# Nanobody design against a Gualtarvirus DUF2693 protein

The target is a DUF2693 domain-containing protein from Gualtarvirus, possibly a single domain of it.

Target sequence: MELTDTQYIHIRELLRATLKSDTCKVVFIKADGTERIIRCTLDFDIIPEEHYPQTNQEQIIESNDKLKRTAIRVFDVDSLGWRSFKPETVVSINGIKTKDLGIF

Starting nanobody, numbered sequentially along the chain: EVQLVESGGGLVRAGGSLRLSCAASLRSFNVIIDEMGWFRQDPGKEREFVAAIDTDTGSTSYPDSVKGRFTISKDNARNAVYLQMNNLKPEDTAVYYCAVSLFDLRDIRDVDYWGQGTQVTVSS

Here is the predicted structure of the unmutated complex.
């Protein structure tokens, strides 16, 4: 389902806020249609210091795309590395489906 | 930061084969590469998707123009991918770029890192 710009901003901000406060279980749909489940965080009290970005640019991968709907980069606590996903592909966070978050 | 090093380009006659290689090296912090693959470009045109492989599942994707002739494979230990190009045609002549995404490669807007490019020229 295609998100309006307002819905996109709301879900992106909710996901980022939740990720900044804890380790979260995120389920999202990959481009090949399969689900990926990751335990991830944006809480730097949880992220090992050796994995902190070295510059501001390393935190966010910029696209030349004019749409500005970029992926969220998160730290995967099981694989000990940075991954990304687009907010619109997220099925659930911490077992709560994005459809049930009252944003739609 | 990811640095991509391509090799294997060159001149080959139509019907021949080439194998391109691309190795990814991580620099300052660990990123998990989700897809690696290849694009190609004629001068003055947009880059065209050629092949992608999911580094976790091994799932591959190709456009119809190369399906059955090109095969992408990976070496997870080296963070490397290979493009085996068989039955090459003059229209396959292009600069071939290795590409990496932390999400997917099917949308060029999601490409996170590009290689420098390697020339492939197919003569009749």
């Amino acid at each position: 389902m295609e998100l309006t710009d307002t819905q996109y901003i709301h879900i992106r901000e909710l996901l980022r806020a939740t990720l900044k406060s804890d380790t979260c279980k995120v389920v999202f749909i990959k481009a090949d249609g399969t689900e990926r489940i990751i335990r991830c965080t944006l809480d730097f009290d949880i992220i090992p210091e050796e994995h902190y970005p070295q510059t501001n640019q390393e935190q966010i991968i910029e696209s030349n795309d004019k749409l500005k709907r970029t992926a969220i980069r998160v730290f995967d606590v099981d694989s000990l590395g940075w991954r990304s996903f687009k907010p619109e592909t997220v099925v659930s966070i911490n077992g709560i489906k994005t459809k049930d978050l009252g944003i739609f | 930061e990811v640095q991509l090093v391509e090799s294997g380009g060159g001149l080959v006659r139509a019907g021949g084969s080439l194998r391109l290689s691309c190795a990814a090296s991580l620099r300052s912090f660990n990123v998990i590469i989700d897809e690696m693959g290849w694009f190609r470009q004629d001068p003055g045109k947009e880059r065209e998707f050629v092949a992608a492989i999911d580094t976790d599942t091994g799932s591959t994707s190709y456009p119809d123009s190369v399906k059955g002739r090109f095969t992408i494979s990976k070496d997870n230990a080296r963070n490397a991918v290979y493009l085996q190009m068989n039955n090459l045609k003059p229209e396959d002549t292009a600069v071939y770029y290795c590409a990496v995404s932390l999400f997917d490669l099917r949308d060029i807007r999601d490409v996170d890192y590009w290689g420098q490019g390697t020339q492939v020229t197919v003569s009749s």

All structures and binding effects described here come from computation, not measurement.

Candidate 1. The binder's Val31 to Leu and Phe103 to Thr together are predicted to strengthen binding greatly. In CDR1, valine only grazes target Arg73 and Trp82, whereas the longer leucine rests against Arg73. In CDR3, threonine gives up phenylalanine's contact with target Phe28, keeps Phe85 and Lys86, and adds Ser84 and a backbone hydrogen bond to Lys30. Binder Asp54 and Asp56 also gain salt bridges to target Arg36 and Arg83, respectively. Neither replacement can be credited alone. This design becomes the template, the running best on which later candidates are built.

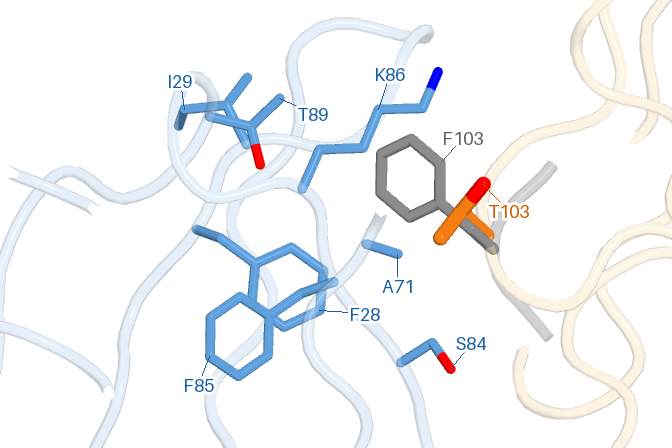
Phe103 to Thr near target Phe28, Ser84, Phe85 and Lys86, with the old side chain gray, the new one orange and target residues blue. Dashes in these pictures mark polar contacts in a single prediction; a bond that most other predictions lack is treated as absent in the text.

Candidate 2. With Asp56 to Gln and Arg106 to Met, predicted affinity decreases sharply. In the template, Asp56 of CDR2 pairs with target Arg36 and Arg83, and Arg106 of CDR3 lies against target Ala31. The candidate cannot be placed reliably on the target, so its contacts are unknown. Losing the negative charge between the arginines is a plausible cause, though Met106 may contribute.

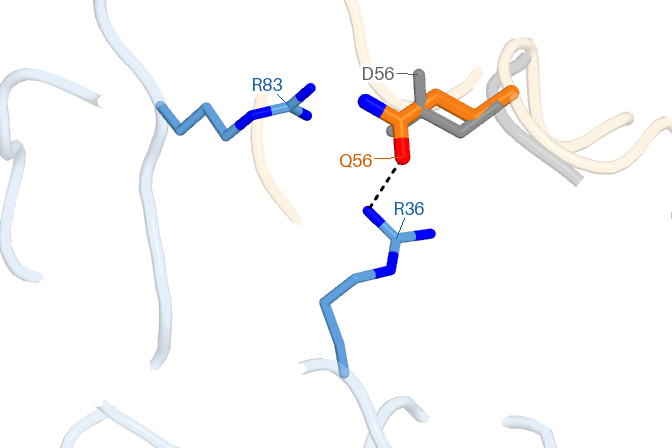
Asp56 to Gln beside target Arg36 and Arg83.

Candidate 3. Phe29 to Gln leaves predicted affinity essentially unchanged. The phenylalanine lies against target Glu58, Arg73 and Trp82. Glutamine touches Pro53 instead, and binder Asn30 gains contact with target His51. An aromatic ring seems dispensable here, but the template keeps it.

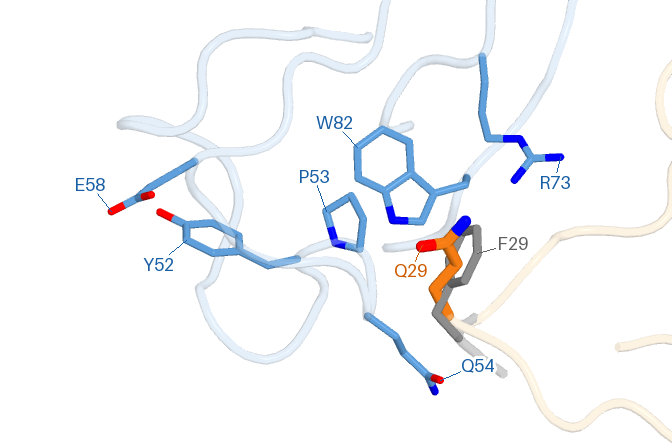
Phe29 to Gln among target Pro53, Glu58, Arg73 and Trp82.

Candidate 4. Asn30 to Ser and Thr55 to Met are predicted to improve binding. Asparagine hydrogen-bonds to the backbone of target Leu80 and touches Gly81, while serine bonds to His51 instead. Both pair backbone to backbone with Trp82. Position 55, in CDR2, has no lasting target contact before or after, but that does not rule out a share in the gain. Both replacements enter the template.

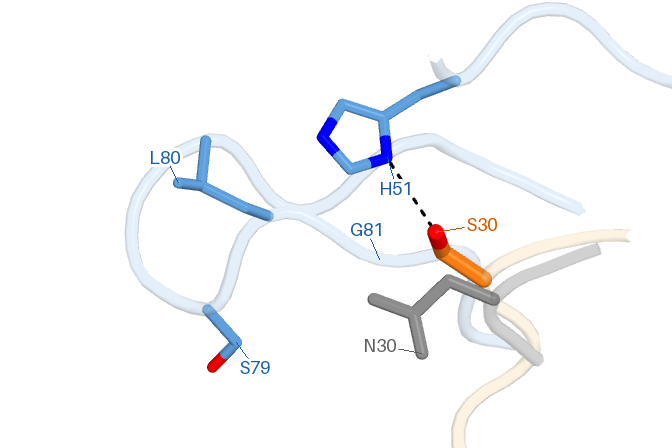
Asn30 to Ser near target His51, Leu80 and Gly81.

Candidate 5. For Asp104 to Ser, the predicted effect is negative. This CDR3 aspartate fits against target Lys30 and Ala31, forming a salt bridge with the lysine and a hydrogen bond to the alanine's backbone. Serine, shorter and uncharged, only brushes Ala31, and binder Thr103 loses contact with target Phe85. The carboxylate probably helps anchor the loop, and Asp104 stays.

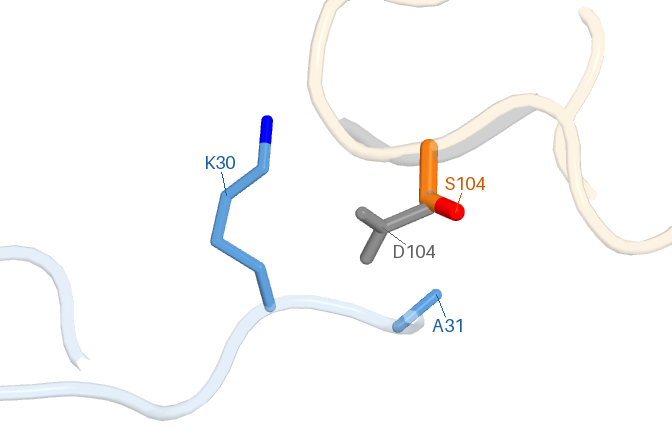
Asp104 to Ser beside target Lys30 and Ala31.

Candidate 6. Leu31 to Val and Thr103 to Phe, restoring the starting residues, are predicted to weaken binding greatly. Leucine's contact with target Arg73 and Trp82 is light in this template, and valine grazes only Trp82. Phenylalanine regains target Phe28 but loses the backbone hydrogen bond to Lys30. The salt bridges from binder Asp56 to target Arg83 and from binder Asp104 to target Lys30 also disappear, suggesting that these positions influence how neighboring charges meet.

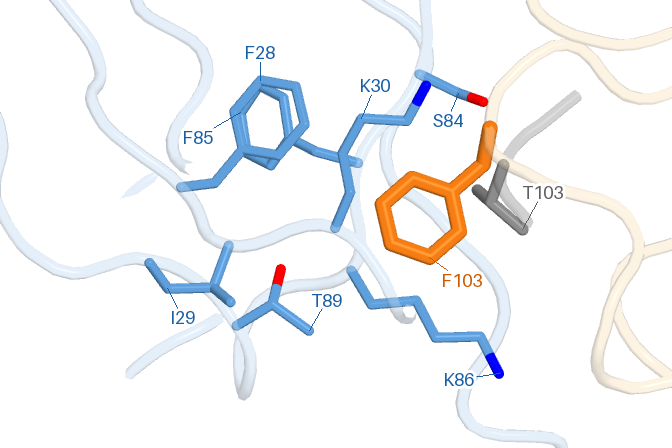
Thr103 to Phe near target Phe28, Lys30, Phe85 and Lys86.

Candidate 7. Predicted affinity decreases steeply with Thr57 to Arg and Asp110 to Tyr. In CDR2, threonine hardly reaches target Arg36. Arginine hydrogen-bonds to target Thr34 but brings a like charge close to Arg36, and binder Asp56 loses its salt bridges. In CDR3, tyrosine trades aspartate's salt bridge with target Lys86 for packing against Ala71 and Lys86, although binder Asp104 now pairs with that lysine. Both replacements make the binder more positive, which probably suits this basic surface poorly.

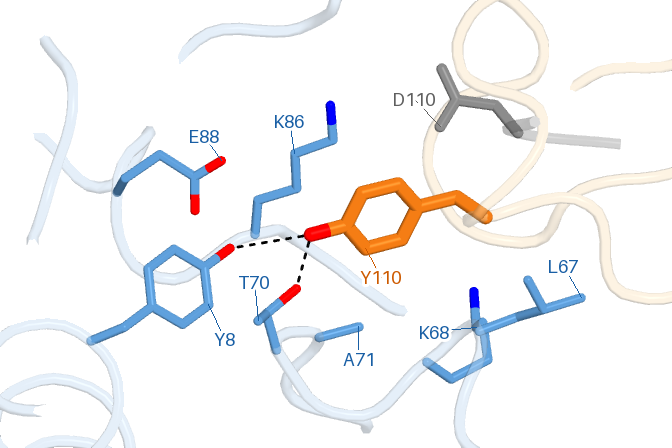
Asp110 to Tyr near target Ala71 and Lys86.

Candidate 8. Ser30 to Gly with Ile32 to Leu has a strongly negative predicted effect. Glycine loses the hydrogen bond to target His51. Leucine, like isoleucine, sits against target Gly81, Trp82 and Arg83, and both positions keep their backbone bonds to Trp82. Binder Thr103 loses its bond to target Lys30. Glycine's flexibility or leucine's different branching could unsettle CDR1 along this target strand, but the two cannot be separated here.

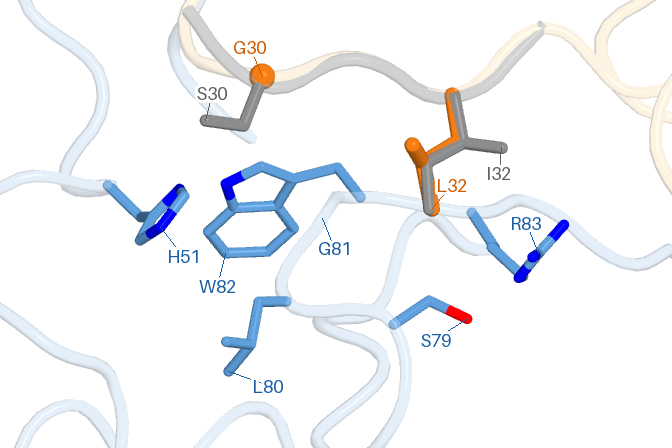
Ile32 to Leu and Ser30 to Gly near target His51, Gly81, Trp82 and Arg83.

Candidate 9. Thr57 to Ser is predicted to strengthen binding. Both residues make only glancing contact with target Arg36, and the backbone hydrogen bond from binder Thr103 to target Lys30 is lost. The contacts do not explain the gain. Ser57 joins the template.

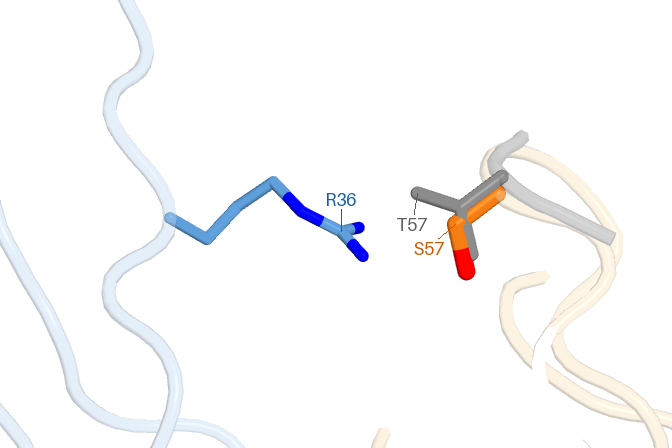
Thr57 to Ser beside target Arg36.

Candidate 10. Ser28 to Pro is predicted to impair binding. This CDR1 serine just reaches target Gln54, while proline has no persistent contact. So little is lost directly that proline's restriction of the loop backbone may be the better explanation. The template keeps serine.

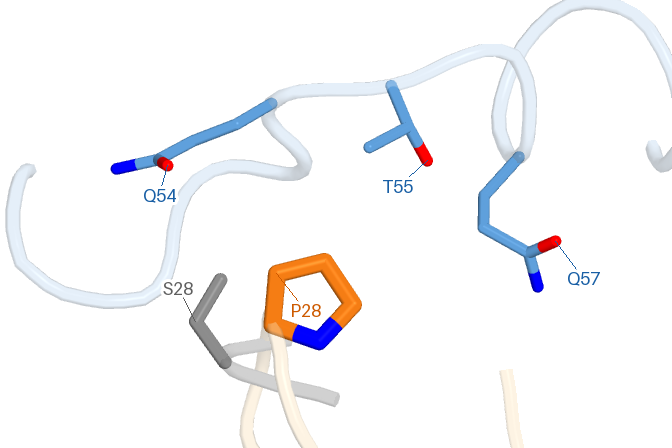
Ser28 to Pro near target Gln54, Thr55 and Gln57.

Candidate 11. Ile32 to Val causes a large decrease in predicted affinity. Valine still meets target Gly81, Trp82 and Arg83 and keeps the backbone bond to Trp82, so the contacts give no clear reason. With one carbon fewer, it may fill the space less snugly. Touching the same residues need not mean fitting them equally well.

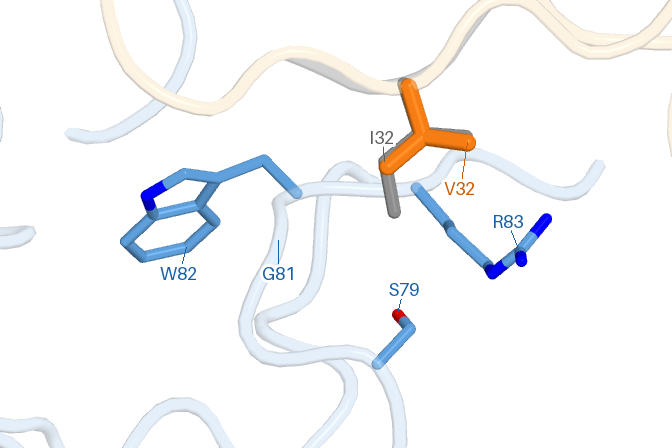
Ile32 to Val against target Gly81, Trp82 and Arg83.

Candidate 12. For Ser30 to Asn, the predicted effect is about neutral. Asparagine exchanges the bond to target His51 for its earlier contacts with Leu80 and Gly81, while the backbone pairing with Trp82 persists. Either small polar residue appears to serve, which cautions against crediting serine alone in candidate 4. Ser30 remains.

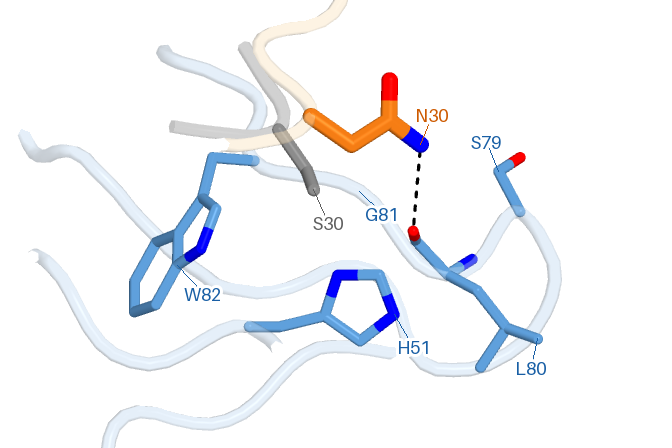
Ser30 to Asn near target His51, Leu80, Gly81 and Trp82.

Candidate 13. Leu31 to Lys is predicted to impair binding severely. Leucine rests against target Arg73, whereas lysine only skims Arg73 and Trp82. Binder Phe29 also loses target Pro53 and Trp82, and binder Thr103 loses target Lys86. A positive side chain is probably a poor neighbor for the arginine, whose hydrocarbon stem can accommodate a nonpolar one.

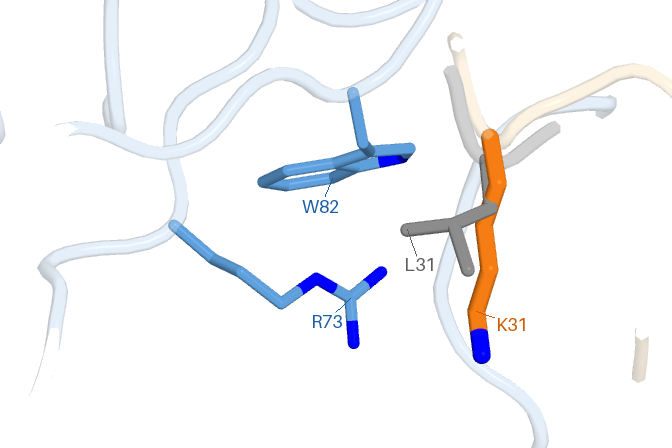
Leu31 to Lys beside target Arg73 and Trp82.

Candidate 14. When Ser28 to Pro is combined with Asp34 to Gly, predicted affinity decreases. Proline again loses the faint contact with target Gln54. Glycine removes CDR1's Asp34 salt bridges to target Lys30 and Arg36, and binder Glu35 and Asp54 lose charge pairings too, though binder Asp56 picks up Lys30. Proline alone gives a similar predicted decrease, so this candidate does not show that Asp34 is essential.

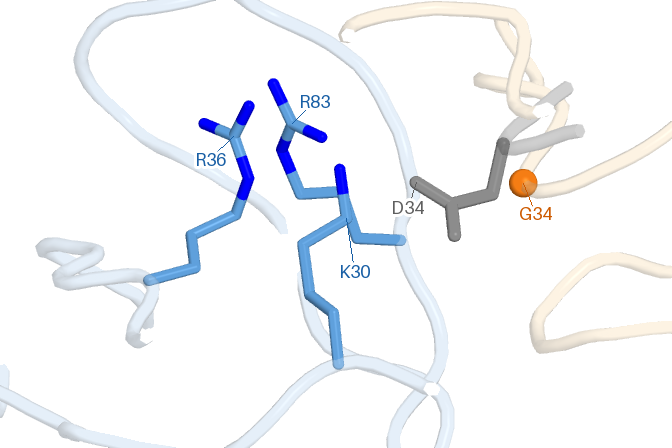
Asp34 to Gly near target Lys30, Arg36 and Arg83.

Candidate 15. Phe29 to Ile and Asp104 to Val are predicted to weaken binding substantially. Isoleucine keeps target Pro53 and Trp82 but swaps Arg73 for Glu58. Valine leaves target Lys30 and Ala31 for Phe28, Arg36, Ile38 and Arg83, bonding backbone to backbone with Ser84. Binder Asp34 and Glu35 also lose their salt bridges to target Lys30. The earlier single replacements make position 104 the likelier cause, and its new packing apparently does not compensate.

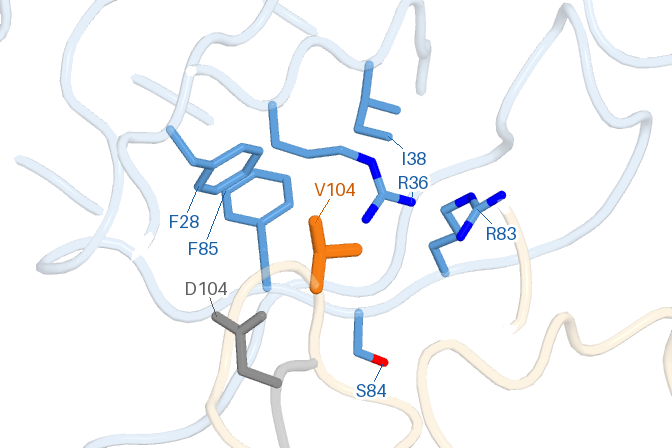
Asp104 to Val near target Phe28, Arg36, Ile38, Arg83 and Ser84, with the old binder laid onto the new pose.

Candidate 16. The predicted effect of Ser30 to Gly with Thr103 to Phe is strongly negative. In the template, serine bonds to target His51 and Trp82, and threonine lies along target Ser84, Phe85 and Lys86. No trustworthy bound arrangement emerges for the candidate. Each replacement has appeared in another unfavorable pair, but neither has been tested alone.

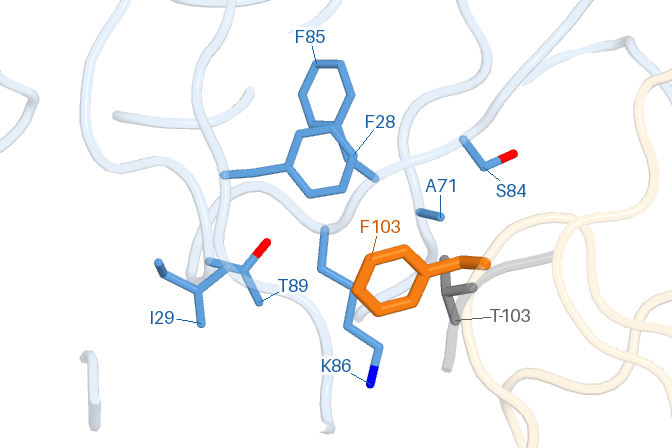
Thr103 to Phe near target Phe28, Ser84, Phe85 and Lys86.

Candidate 17. With Leu31 to His, predicted affinity decreases markedly. Histidine gives up leucine's packing against target Arg73 and only grazes Trp82, while binder Ile32 loses its packing on Trp82. Together with the lysine result, this suggests that the site prefers a nonpolar, aliphatic side chain.

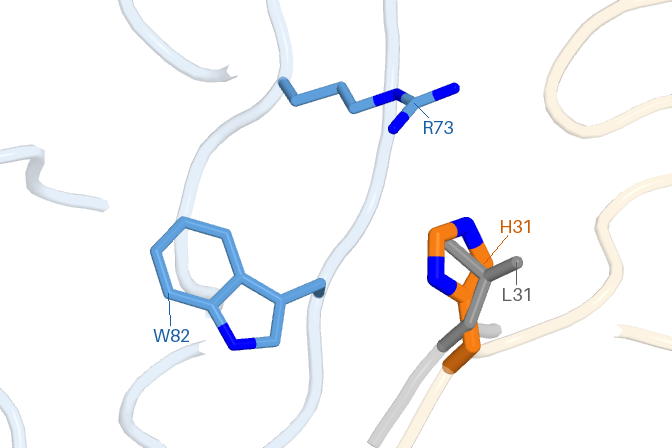
Leu31 to His beside target Arg73 and Trp82.

Candidate 18. Ile32 to Leu and Asp104 to Tyr are predicted to impair binding greatly. Leucine keeps isoleucine's contacts with target Gly81, Trp82 and Arg83. Tyrosine leans on target Lys30 but loses the salt bridge and the hydrogen bond to Ala31, and binder Asp34 loses its own bridge to Lys30. Both positions have been sensitive to single replacements, so either could be responsible.

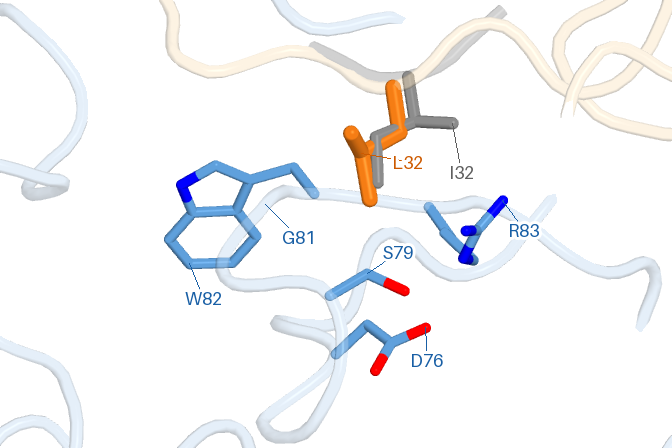
Ile32 to Leu against target Gly81, Trp82 and Arg83.

Candidate 19. Asp54 to Phe brings a large decrease in predicted affinity. This CDR2 aspartate forms salt bridges with target Lys30 and Arg36, whereas the ring merely lies against target Lys30 and Asp32. Binder Glu35 also loses its bridge to Lys30, and binder Asp56 its bridge to target Arg83. Asp54 seems to support a wider charge network that packing cannot replace.

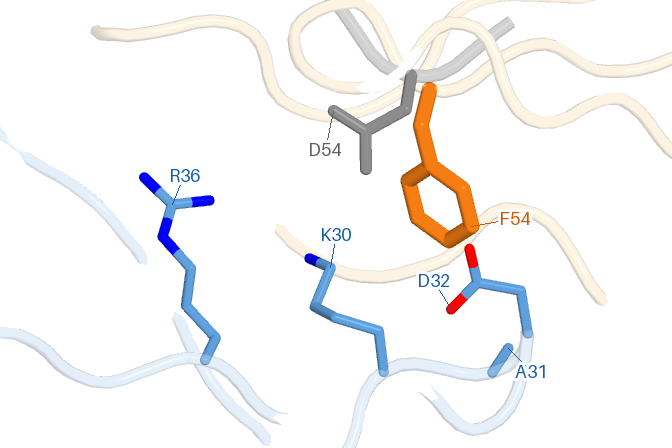
Asp54 to Phe near target Lys30, Asp32 and Arg36.

The best design overall is candidate 9, carrying Asn30 to Ser, Val31 to Leu, Thr55 to Met, Thr57 to Ser and Phe103 to Thr. Its interface is modelled with confidence, and it is predicted to bind much more strongly than the starting nanobody.

Final sequence: EVQLVESGGGLVRAGGSLRLSCAASLRSFSLIIDEMGWFRQDPGKEREFVAAIDMDSGSTSYPDSVKGRFTISKDNARNAVYLQMNNLKPEDTAVYYCAVSLTDLRDIRDVDYWGQGTQVTVSS

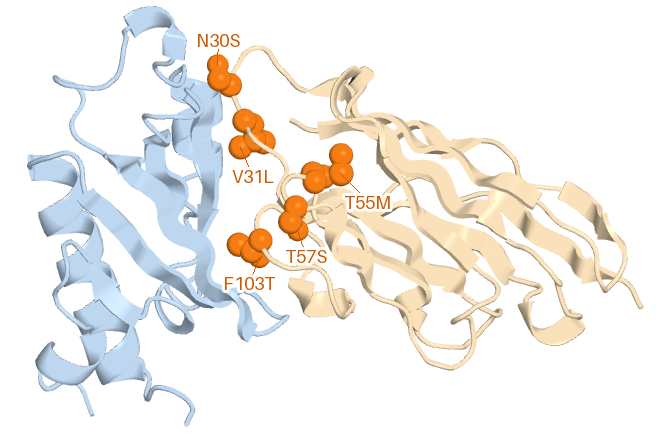
The final complex, with the target pale blue, the binder pale orange and side chains that differ from the start as orange spheres.

The predictions favor a binder that meets this target's basic surface with acidic side chains. Binder Asp34, Glu35, Asp54, Asp56 and Asp104 surround target Lys30, Arg36 and Arg83, while binder Asp110 pairs with target Lys86. The evidence is clearest for Asp54 and Asp104, each replaced on its own.

They also favor a closely fitted CDR1, with binder positions 30 and 32 bonding to the backbone of target Trp82. Isoleucine is preferred at 32, leucine at 31 against target Arg73, and serine or asparagine at 30, while 29 tolerates glutamine. Elsewhere in the binder, serine is favored at 57, and threonine at 103, along target Ser84 to Lys86, is supported only in combination with other replacements.

The changes to avoid are trading interface aspartates for neutral or bulky residues, adding positive charge near the target's arginines, putting proline at binder position 28, and even conservative changes to Ile32.